Mutations in a minibinder modelled against a DUF4242 domain-containing protein

The starting design was a helical minibinder of 75 residues, modelled against a DUF4242 domain-containing protein from Streptomycetaceae.

Starting design: MSYEEHFRSMAINFLGLSPKEADDLLAKMKDPKVTRAEARRILSDLATKAAPNDPEMAKIYTLGPLDVWELMKAQ

Target: MYLTKTTVDTPGAAPQSARELHRHLLCSRAGTDCLQHARIDVHEGFVVFNLYVQARDLLDAARVAEQLCCRTMAGAGTCPSWAVRSTEVGP

Co-folded model of the target and the binder:
């Protein structure tokens, strides 16, 4: 299990609902149950995804977390200019 | 990373605690007299502060820290 923190820049986006992003995140999961828990914090100009994921190692955890975040942002469709700023793994 | 480290990180990132508040919570939650019902109440109150306008999200934010606390206590 790994704790990941992915920051996604959302320049020019209207305010987003953390609840709606969380719903899109759950809908964007692969069928592998790798995501155990999530918290999404919405800020002006960026979003933070805190994900508790099952993964083989640190690099795989970062890859899985970023893929989930990218699918969520694309599926939500509220910010066409979003981009992943960073992903941190562990405490 | 130990389950204590996971719990501390969840206290910060899921419950919105400062590092000092997370350390204090960890010490409190390690007390063997704390029951699951008490642990759930403590964590639910914190999750409510972290999501004050969304009770359903507060319930969801309680689940991760509670699960890790149970794993921590089972060690």
């Amino acid at each position: 299990m790994y704790l990941t923190k992915t920051t996604v820049d959302t320049p020019g986006a209207a305010p987003q609902s953390a609840r709606e992003l969380h719903r899109h995140l759950l809908c964007s999961r692969a069928g592998t149950d790798c995501l155990q828990h999530a918290r999404i914090d919405v800020h002006e100009g960026f979003v933070v995804f805190n994900l508790y994921v099952q993964a083989r190692d640190l690099l795989d955890a970062a890859r899985v977390a970023e893929q989930l975040c990218c699918r969520t942002m694309a599926g939500a469709g509220t910010c066409p200019s979003w981009a992943v700023r960073s992903t941190e793994v562990g405490p | 990373m130990s389950y204590e480290e996971h719990f501390r990180s969840m206290a910060i990132n899921f419950l919105g605690l400062s590092p000092k508040e997370a350390d204090d919570l960890l010490a409190k939650m390690k007390d063997p007299k704390v029951t699951r019902a008490e642990a759930r109440r403590i964590l639910s109150d914190l999750a409510t502060k972290a999501a004050p306008n969304d009770p359903e999200m507060a319930k969801i934010y309680t689940l991760g820290p509670l699960d890790v606390w149970e794993l921590m206590k089972a060690q």

The binder's first helix lay across the target's strands. Binder Met10 rested on target Leu3, His37 and Tyr52, while binder Phe14 covered the stretch from His37 to Arg39, along with Asn50. From the fourth helix, Tyr61 lay against target Arg39, and Glu56, Met57 and Ile60 reached a target helix bearing Arg19 and His22.

All structures and binding effects described here are model predictions, and experiments might show something different. Mutations refer to the binder, and each trial was compared with the baseline, the best design up to that point.

In trial 1, M10Q+F14E was predicted to bind more weakly. Met10 and Phe14 had laid nonpolar side chains on the target's strands, meeting at His37, and the variant had no reliable bound pose. Glutamine and glutamate are costly to remove from water, which may explain the loss, although the two effects could not be separated.

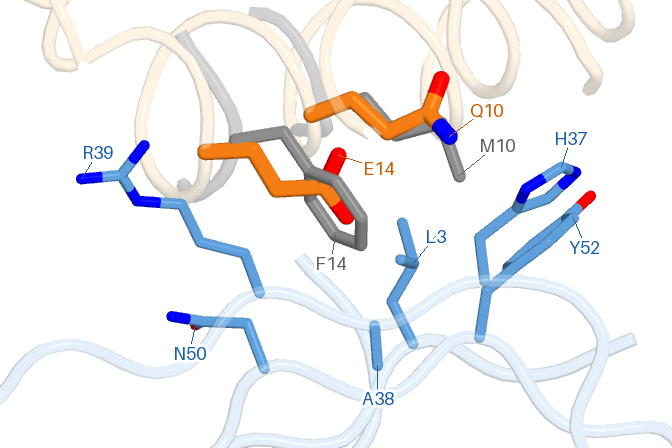
M10Q+F14E laid onto the earlier pose near target Leu3, His37, Arg39 and Tyr52, with old side chains in gray, new ones in orange and target residues in blue. The close-ups each come from a single predicted structure, whose polar contacts are dashed; a bond that most other predictions lack is treated as absent in the text.

Trial 2 introduced L63K, and computed binding went down. Leu63, in the fourth helix, had only grazed target His37, and the lysine variant could not be placed with confidence. So marginal a contact did little to explain the result.

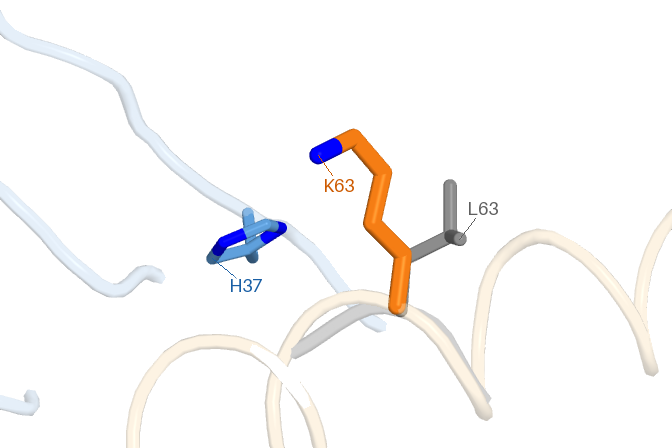
L63K beside target His37.

G16K, in trial 3, underperformed in silico. Gly16 lay in the loop after the first helix with no lasting target contact, and the variant's position on the target was uncertain. Replacing glycine can restrict a loop's backbone, but the contacts offered no explanation.

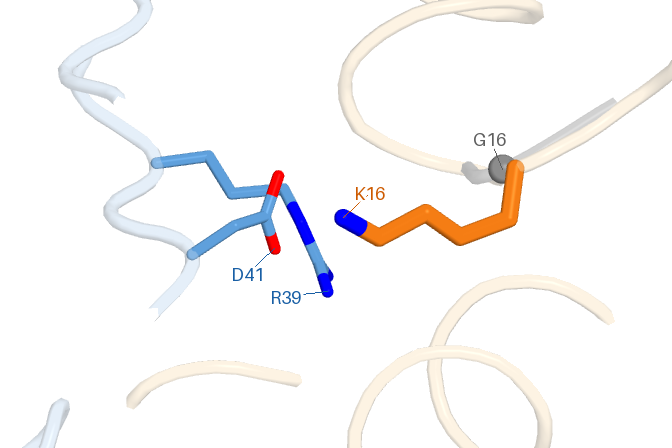
G16K laid onto the earlier pose near target Arg39 and Asp41.

With E56D in trial 4, the design was expected to be a stronger binder. Both Glu56 and Asp56 formed a salt bridge from the fourth helix to target Arg19. Aspartate is shorter and less flexible, so it may have held the same charge pair at a lower cost in freedom of movement. E56D entered the baseline.

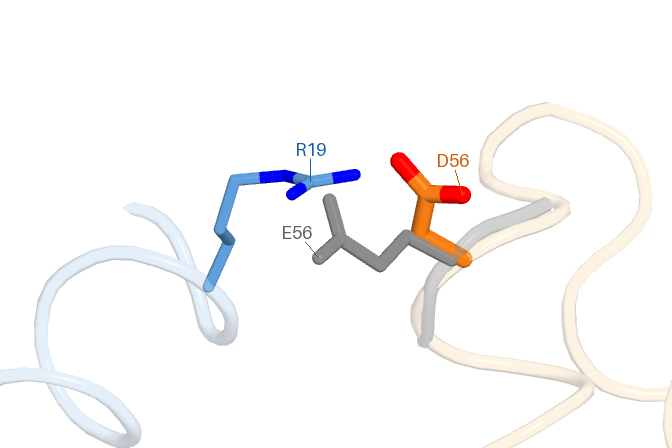
E56D beside target Arg19.

Trial 5 combined I60T+Y61H, and computed binding fell sharply. Ile60 had been in light contact with target His22, and Tyr61 had packed against target Arg39. Both replacements were smaller and offered less nonpolar surface, and no dependable pose emerged. The fuller contact made Tyr61 the likelier source of the loss, but this pair did not isolate it.

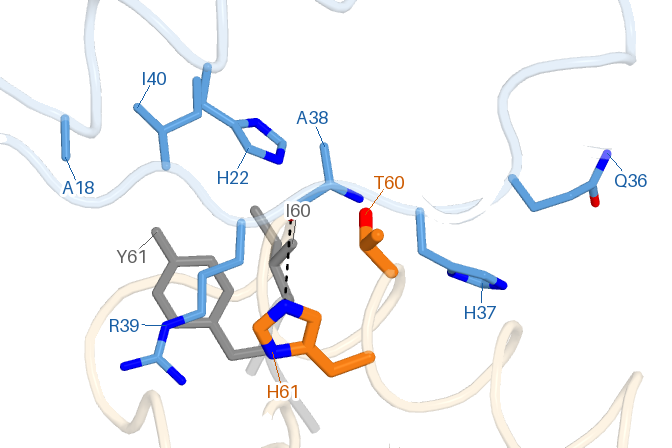
I60T+Y61H near target His22, His37, Arg39 and Ile40.

Y61D alone, in trial 6, was predicted to bind much more weakly. The contact between Tyr61 and target Arg39 gave way to an uncertain pose. Although aspartate complements arginine in charge, it lacks the reach and flat face of tyrosine, suggesting that packing mattered more than charge here.

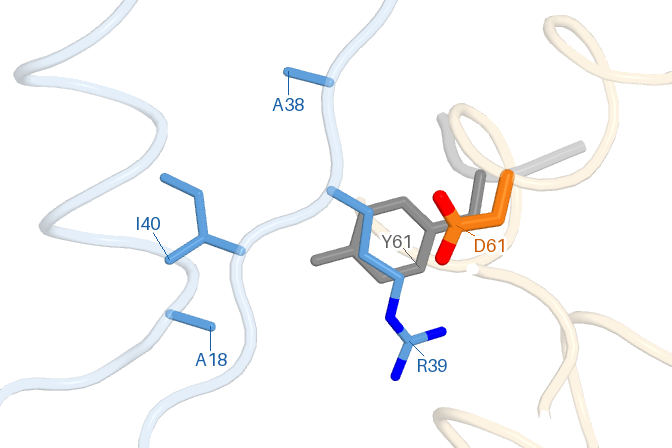
Y61D laid onto the earlier pose near target Ala38, Arg39 and Ile40.

In trial 7, H6Q lowered computed binding. His6, in the first helix, had packed against target Met1, Tyr52 and Pro91 and hydrogen-bonded to Tyr52. The variant lacked a convincing pose. Glutamine can also form hydrogen bonds, so the rigid histidine ring may have supplied a fit that a flexible amide could not.

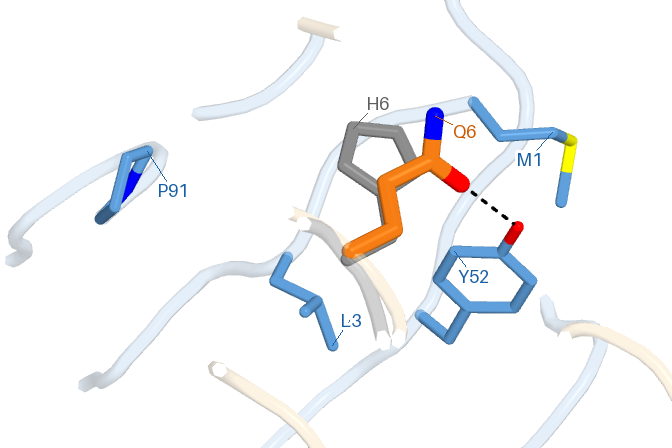
H6Q among target Met1, Leu3, Tyr52 and Pro91.

The pair N13A+L46Y outperformed the baseline in silico in trial 8. Asn13 had hydrogen-bonded to target Lys5 and packed against Asn50, and Ala13 kept only the packing. Position 46, in the third helix, had no persistent target contact as leucine or tyrosine. Binder His6 also stopped packing against target Tyr52, as did binder Phe14 against Asn50, so the contacts did not account for the gain. Alanine may have favored the first helix, or tyrosine may have altered the binder's own packing. Both mutations were carried forward.

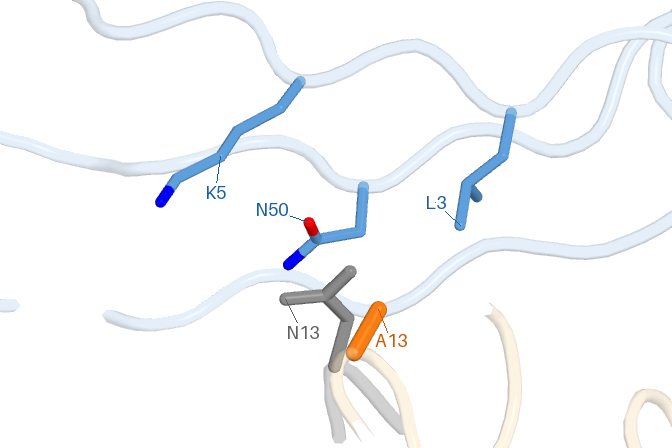
N13A near target Leu3, Lys5 and Asn50.

Trial 9 tested D56R+L63V, which was expected to be a weaker binder. The salt bridge from Asp56 to target Arg19 was replaced by two positive charges lying close together. Val63 packed against target His37 more fully than leucine had, but neighboring binder Gly64 lost a backbone hydrogen bond to that histidine. Repulsion at Arg19 was a plausible cause, though the valine could also have contributed.

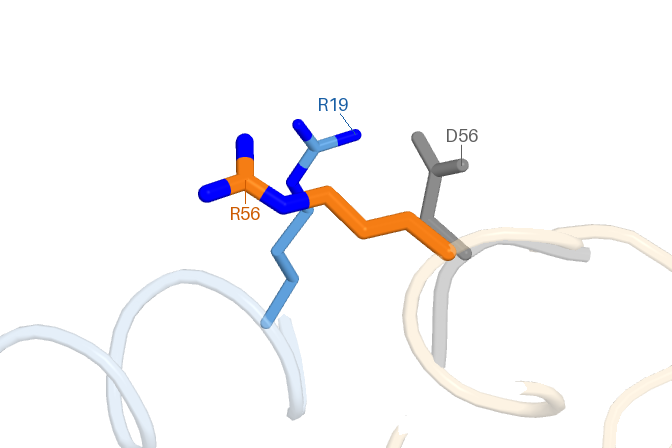
D56R beside target Arg19.

G16K returned in trial 10, and computed binding went up. Where glycine had made no steady contact, Lys16 packed along target Arg39 and formed a salt bridge with target Asp41, apparently outweighing the nearby positive charge of Arg39. Since trial 3, the baseline had acquired E56D, N13A and L46Y, so the value of the lysine seemed to depend on the surrounding sequence. G16K was kept.

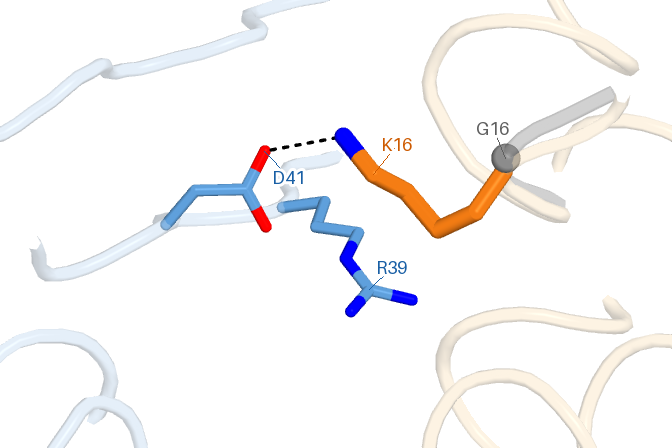
G16K beside target Arg39 and Asp41.

In trial 11, H6Q+Y61D underperformed by a wide margin in silico. His6 had contacted target Met1 and hydrogen-bonded to Tyr52, while Tyr61 had rested on Arg39. With both rings removed, the model could not settle on a pose. Each mutation had already lowered predicted binding alone, and the newer baseline did not rescue the pair.

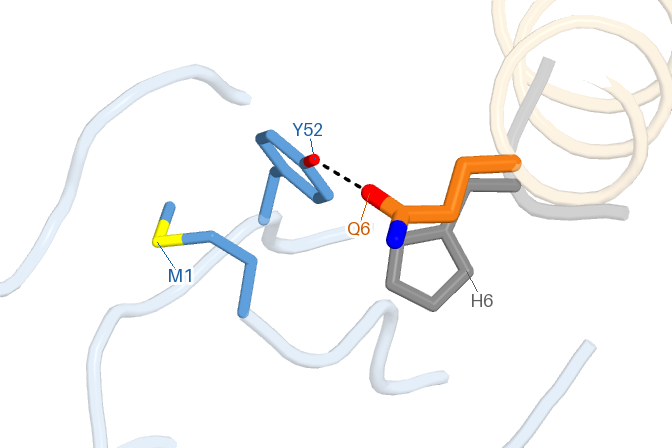
H6Q near target Met1 and Tyr52.

Y61M, in trial 12, was expected to be a far weaker binder. Methionine offered a long, nonpolar side chain in place of the tyrosine on target Arg39, yet no reliable pose resulted. Together with the aspartate and histidine variants, this suggested a need for something more specific to tyrosine, perhaps its broad aromatic face or its hydroxyl.

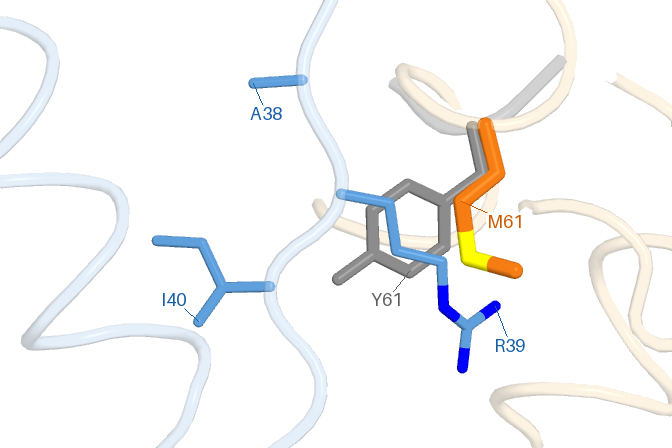
Y61M laid onto the earlier pose near target Ala38, Arg39 and Ile40.

Computed binding dropped steeply with F14H+K16A in trial 13. Phe14 had covered target His37, Ala38 and Arg39, with a backbone hydrogen bond to Arg39, and Lys16 had paired with target Asp41. The variant could not be confidently positioned. Histidine is smaller and more polar than phenylalanine, and alanine cannot form a salt bridge, so either change could have been responsible.

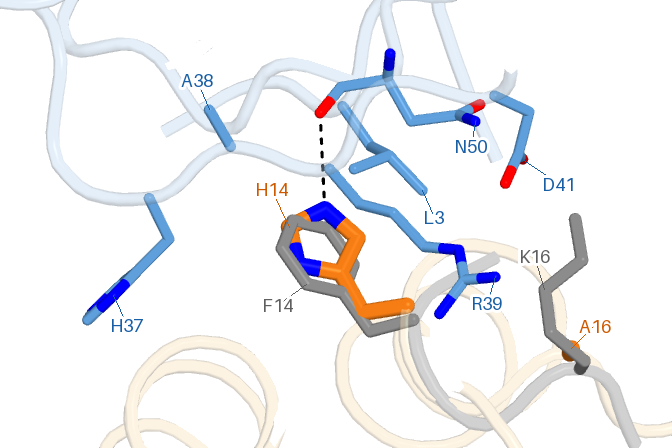
F14H+K16A near target His37, Ala38, Arg39 and Asp41.

Trial 14 made A51T+L63K, which was predicted to bind more tightly. Ala51, in the loop after the third helix, had no regular target contact, whereas Thr51 hydrogen-bonded to target Arg39. Lys63 only brushed target His37, as leucine had. The new hydrogen bond was the more evident explanation, especially as L63K had lowered computed binding in trial 2. However, the baseline had since changed and A51T was not tested alone, so the credit remained shared. Both mutations joined the baseline.

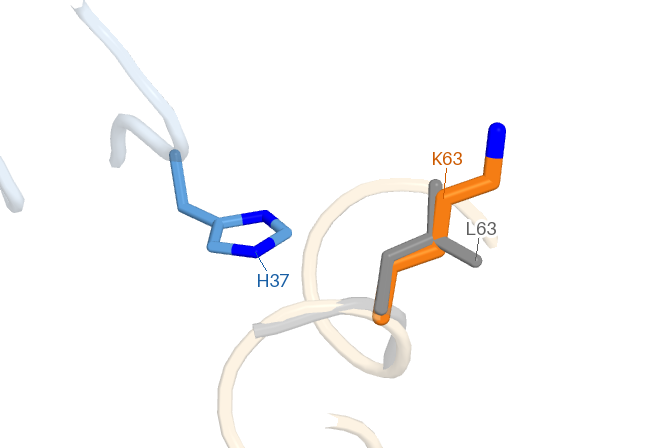
L63K near target His37.

A50T+D56E, in trial 15, left computed binding essentially unchanged. Thr50 hydrogen-bonded to target Arg39, as Ala50 had through a backbone interaction, but binder Thr51 lost its bond to that arginine. Glu56 made only glancing contact with target Arg19 in place of the aspartate's salt bridge, while binder Ile60 gained packing against target His22. These gains and losses may have offset one another, and the baseline was retained.

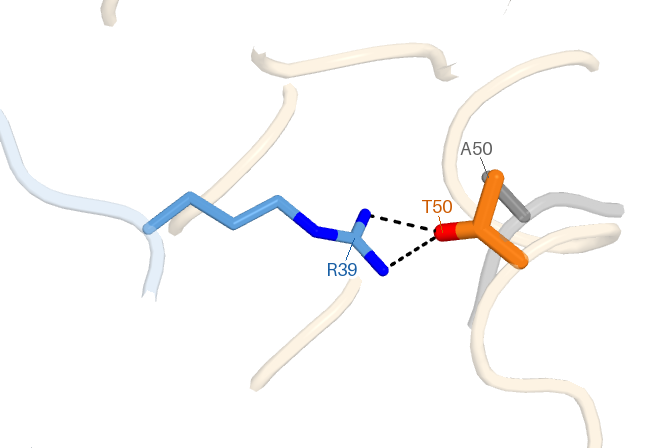
A50T beside target Arg39.

In trial 16, G64N was predicted to bind far more weakly. Gly64, in the fourth helix, had lightly touched target His37, and the asparagine variant had no trustworthy pose. Glycine may have allowed the helix to approach more closely than a residue with a side chain could, in keeping with its backbone hydrogen bond to His37 in an earlier baseline.

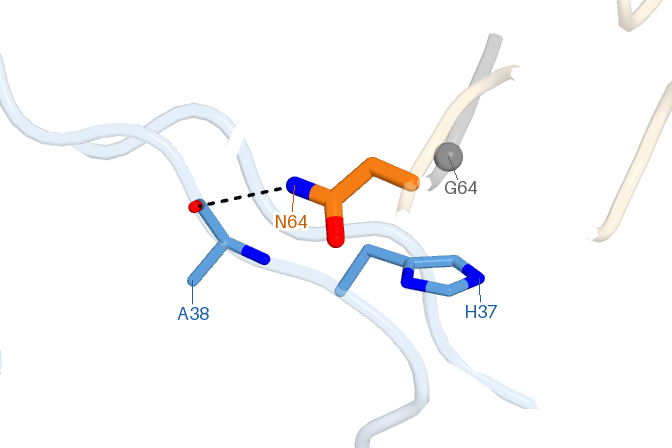
G64N near target His37 and Ala38.

With E5Y+F14S in trial 17, computed binding went down substantially. Glu5, in the first helix, had scarcely reached target Pro91, whereas Phe14 had lain over target His37, Ala38 and Arg39. The variant's placement was uncertain. Serine removed most of the bulk at position 14, the more probable cause, though an effect of Tyr5 could not be excluded.

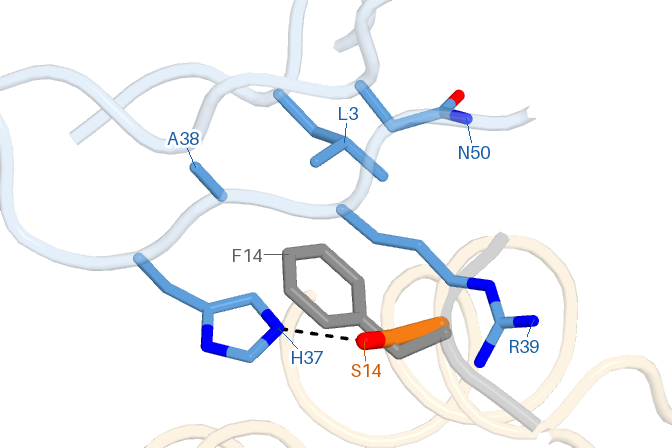
F14S near target Leu3, His37, Ala38, Arg39 and Asn50.

The best design was that of trial 14, carrying N13A+G16K+L46Y+A51T+E56D+L63K. It was predicted to bind much more tightly than the starting design, with a confidently modelled interface.

Final design: MSYEEHFRSMAIAFLKLSPKEADDLLAKMKDPKVTRAEARRILSDYATKATPNDPDMAKIYTKGPLDVWELMKAQ

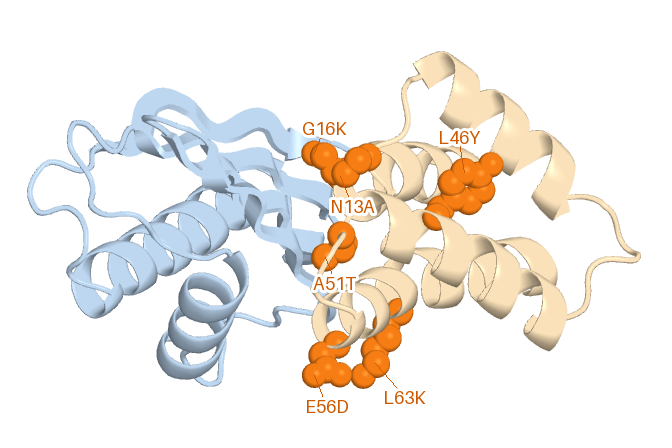
The final complex, with the target in pale blue, the binder in pale orange and the side chains that differ from the start as orange spheres.

Overall, the predictions favored nonpolar and aromatic packing on the target's strands around His37, Arg39 and Tyr52. Binder Tyr61 on Arg39 and His6 at Tyr52 had direct support from single mutations, as did glycine at position 64 beside His37. Met10 and Phe14 also appeared to carry the interface, although they were only replaced in combination with other changes.

Around that center, the predictions favored matched polar groups. These were an acid at binder position 56, preferably aspartate, for target Arg19, and lysine at position 16 for target Asp41, the latter only in the later background. Threonine at position 51, which arrived with Lys63, offered a hydrogen bond to Arg39. In the final model, binder Asp54 also paired with Arg19, Met57 rested on Arg19 and His22, Asp67 hydrogen-bonded to His37 and Val68 packed against Tyr52, but none of these binder residues was varied.

The predictions argued against replacing Tyr61, even with an acid or a flexible nonpolar residue, and against glutamine at position 6 or asparagine at position 64. Less directly, they disfavored polar residues at positions 10 and 14 and a positive charge facing target Arg19.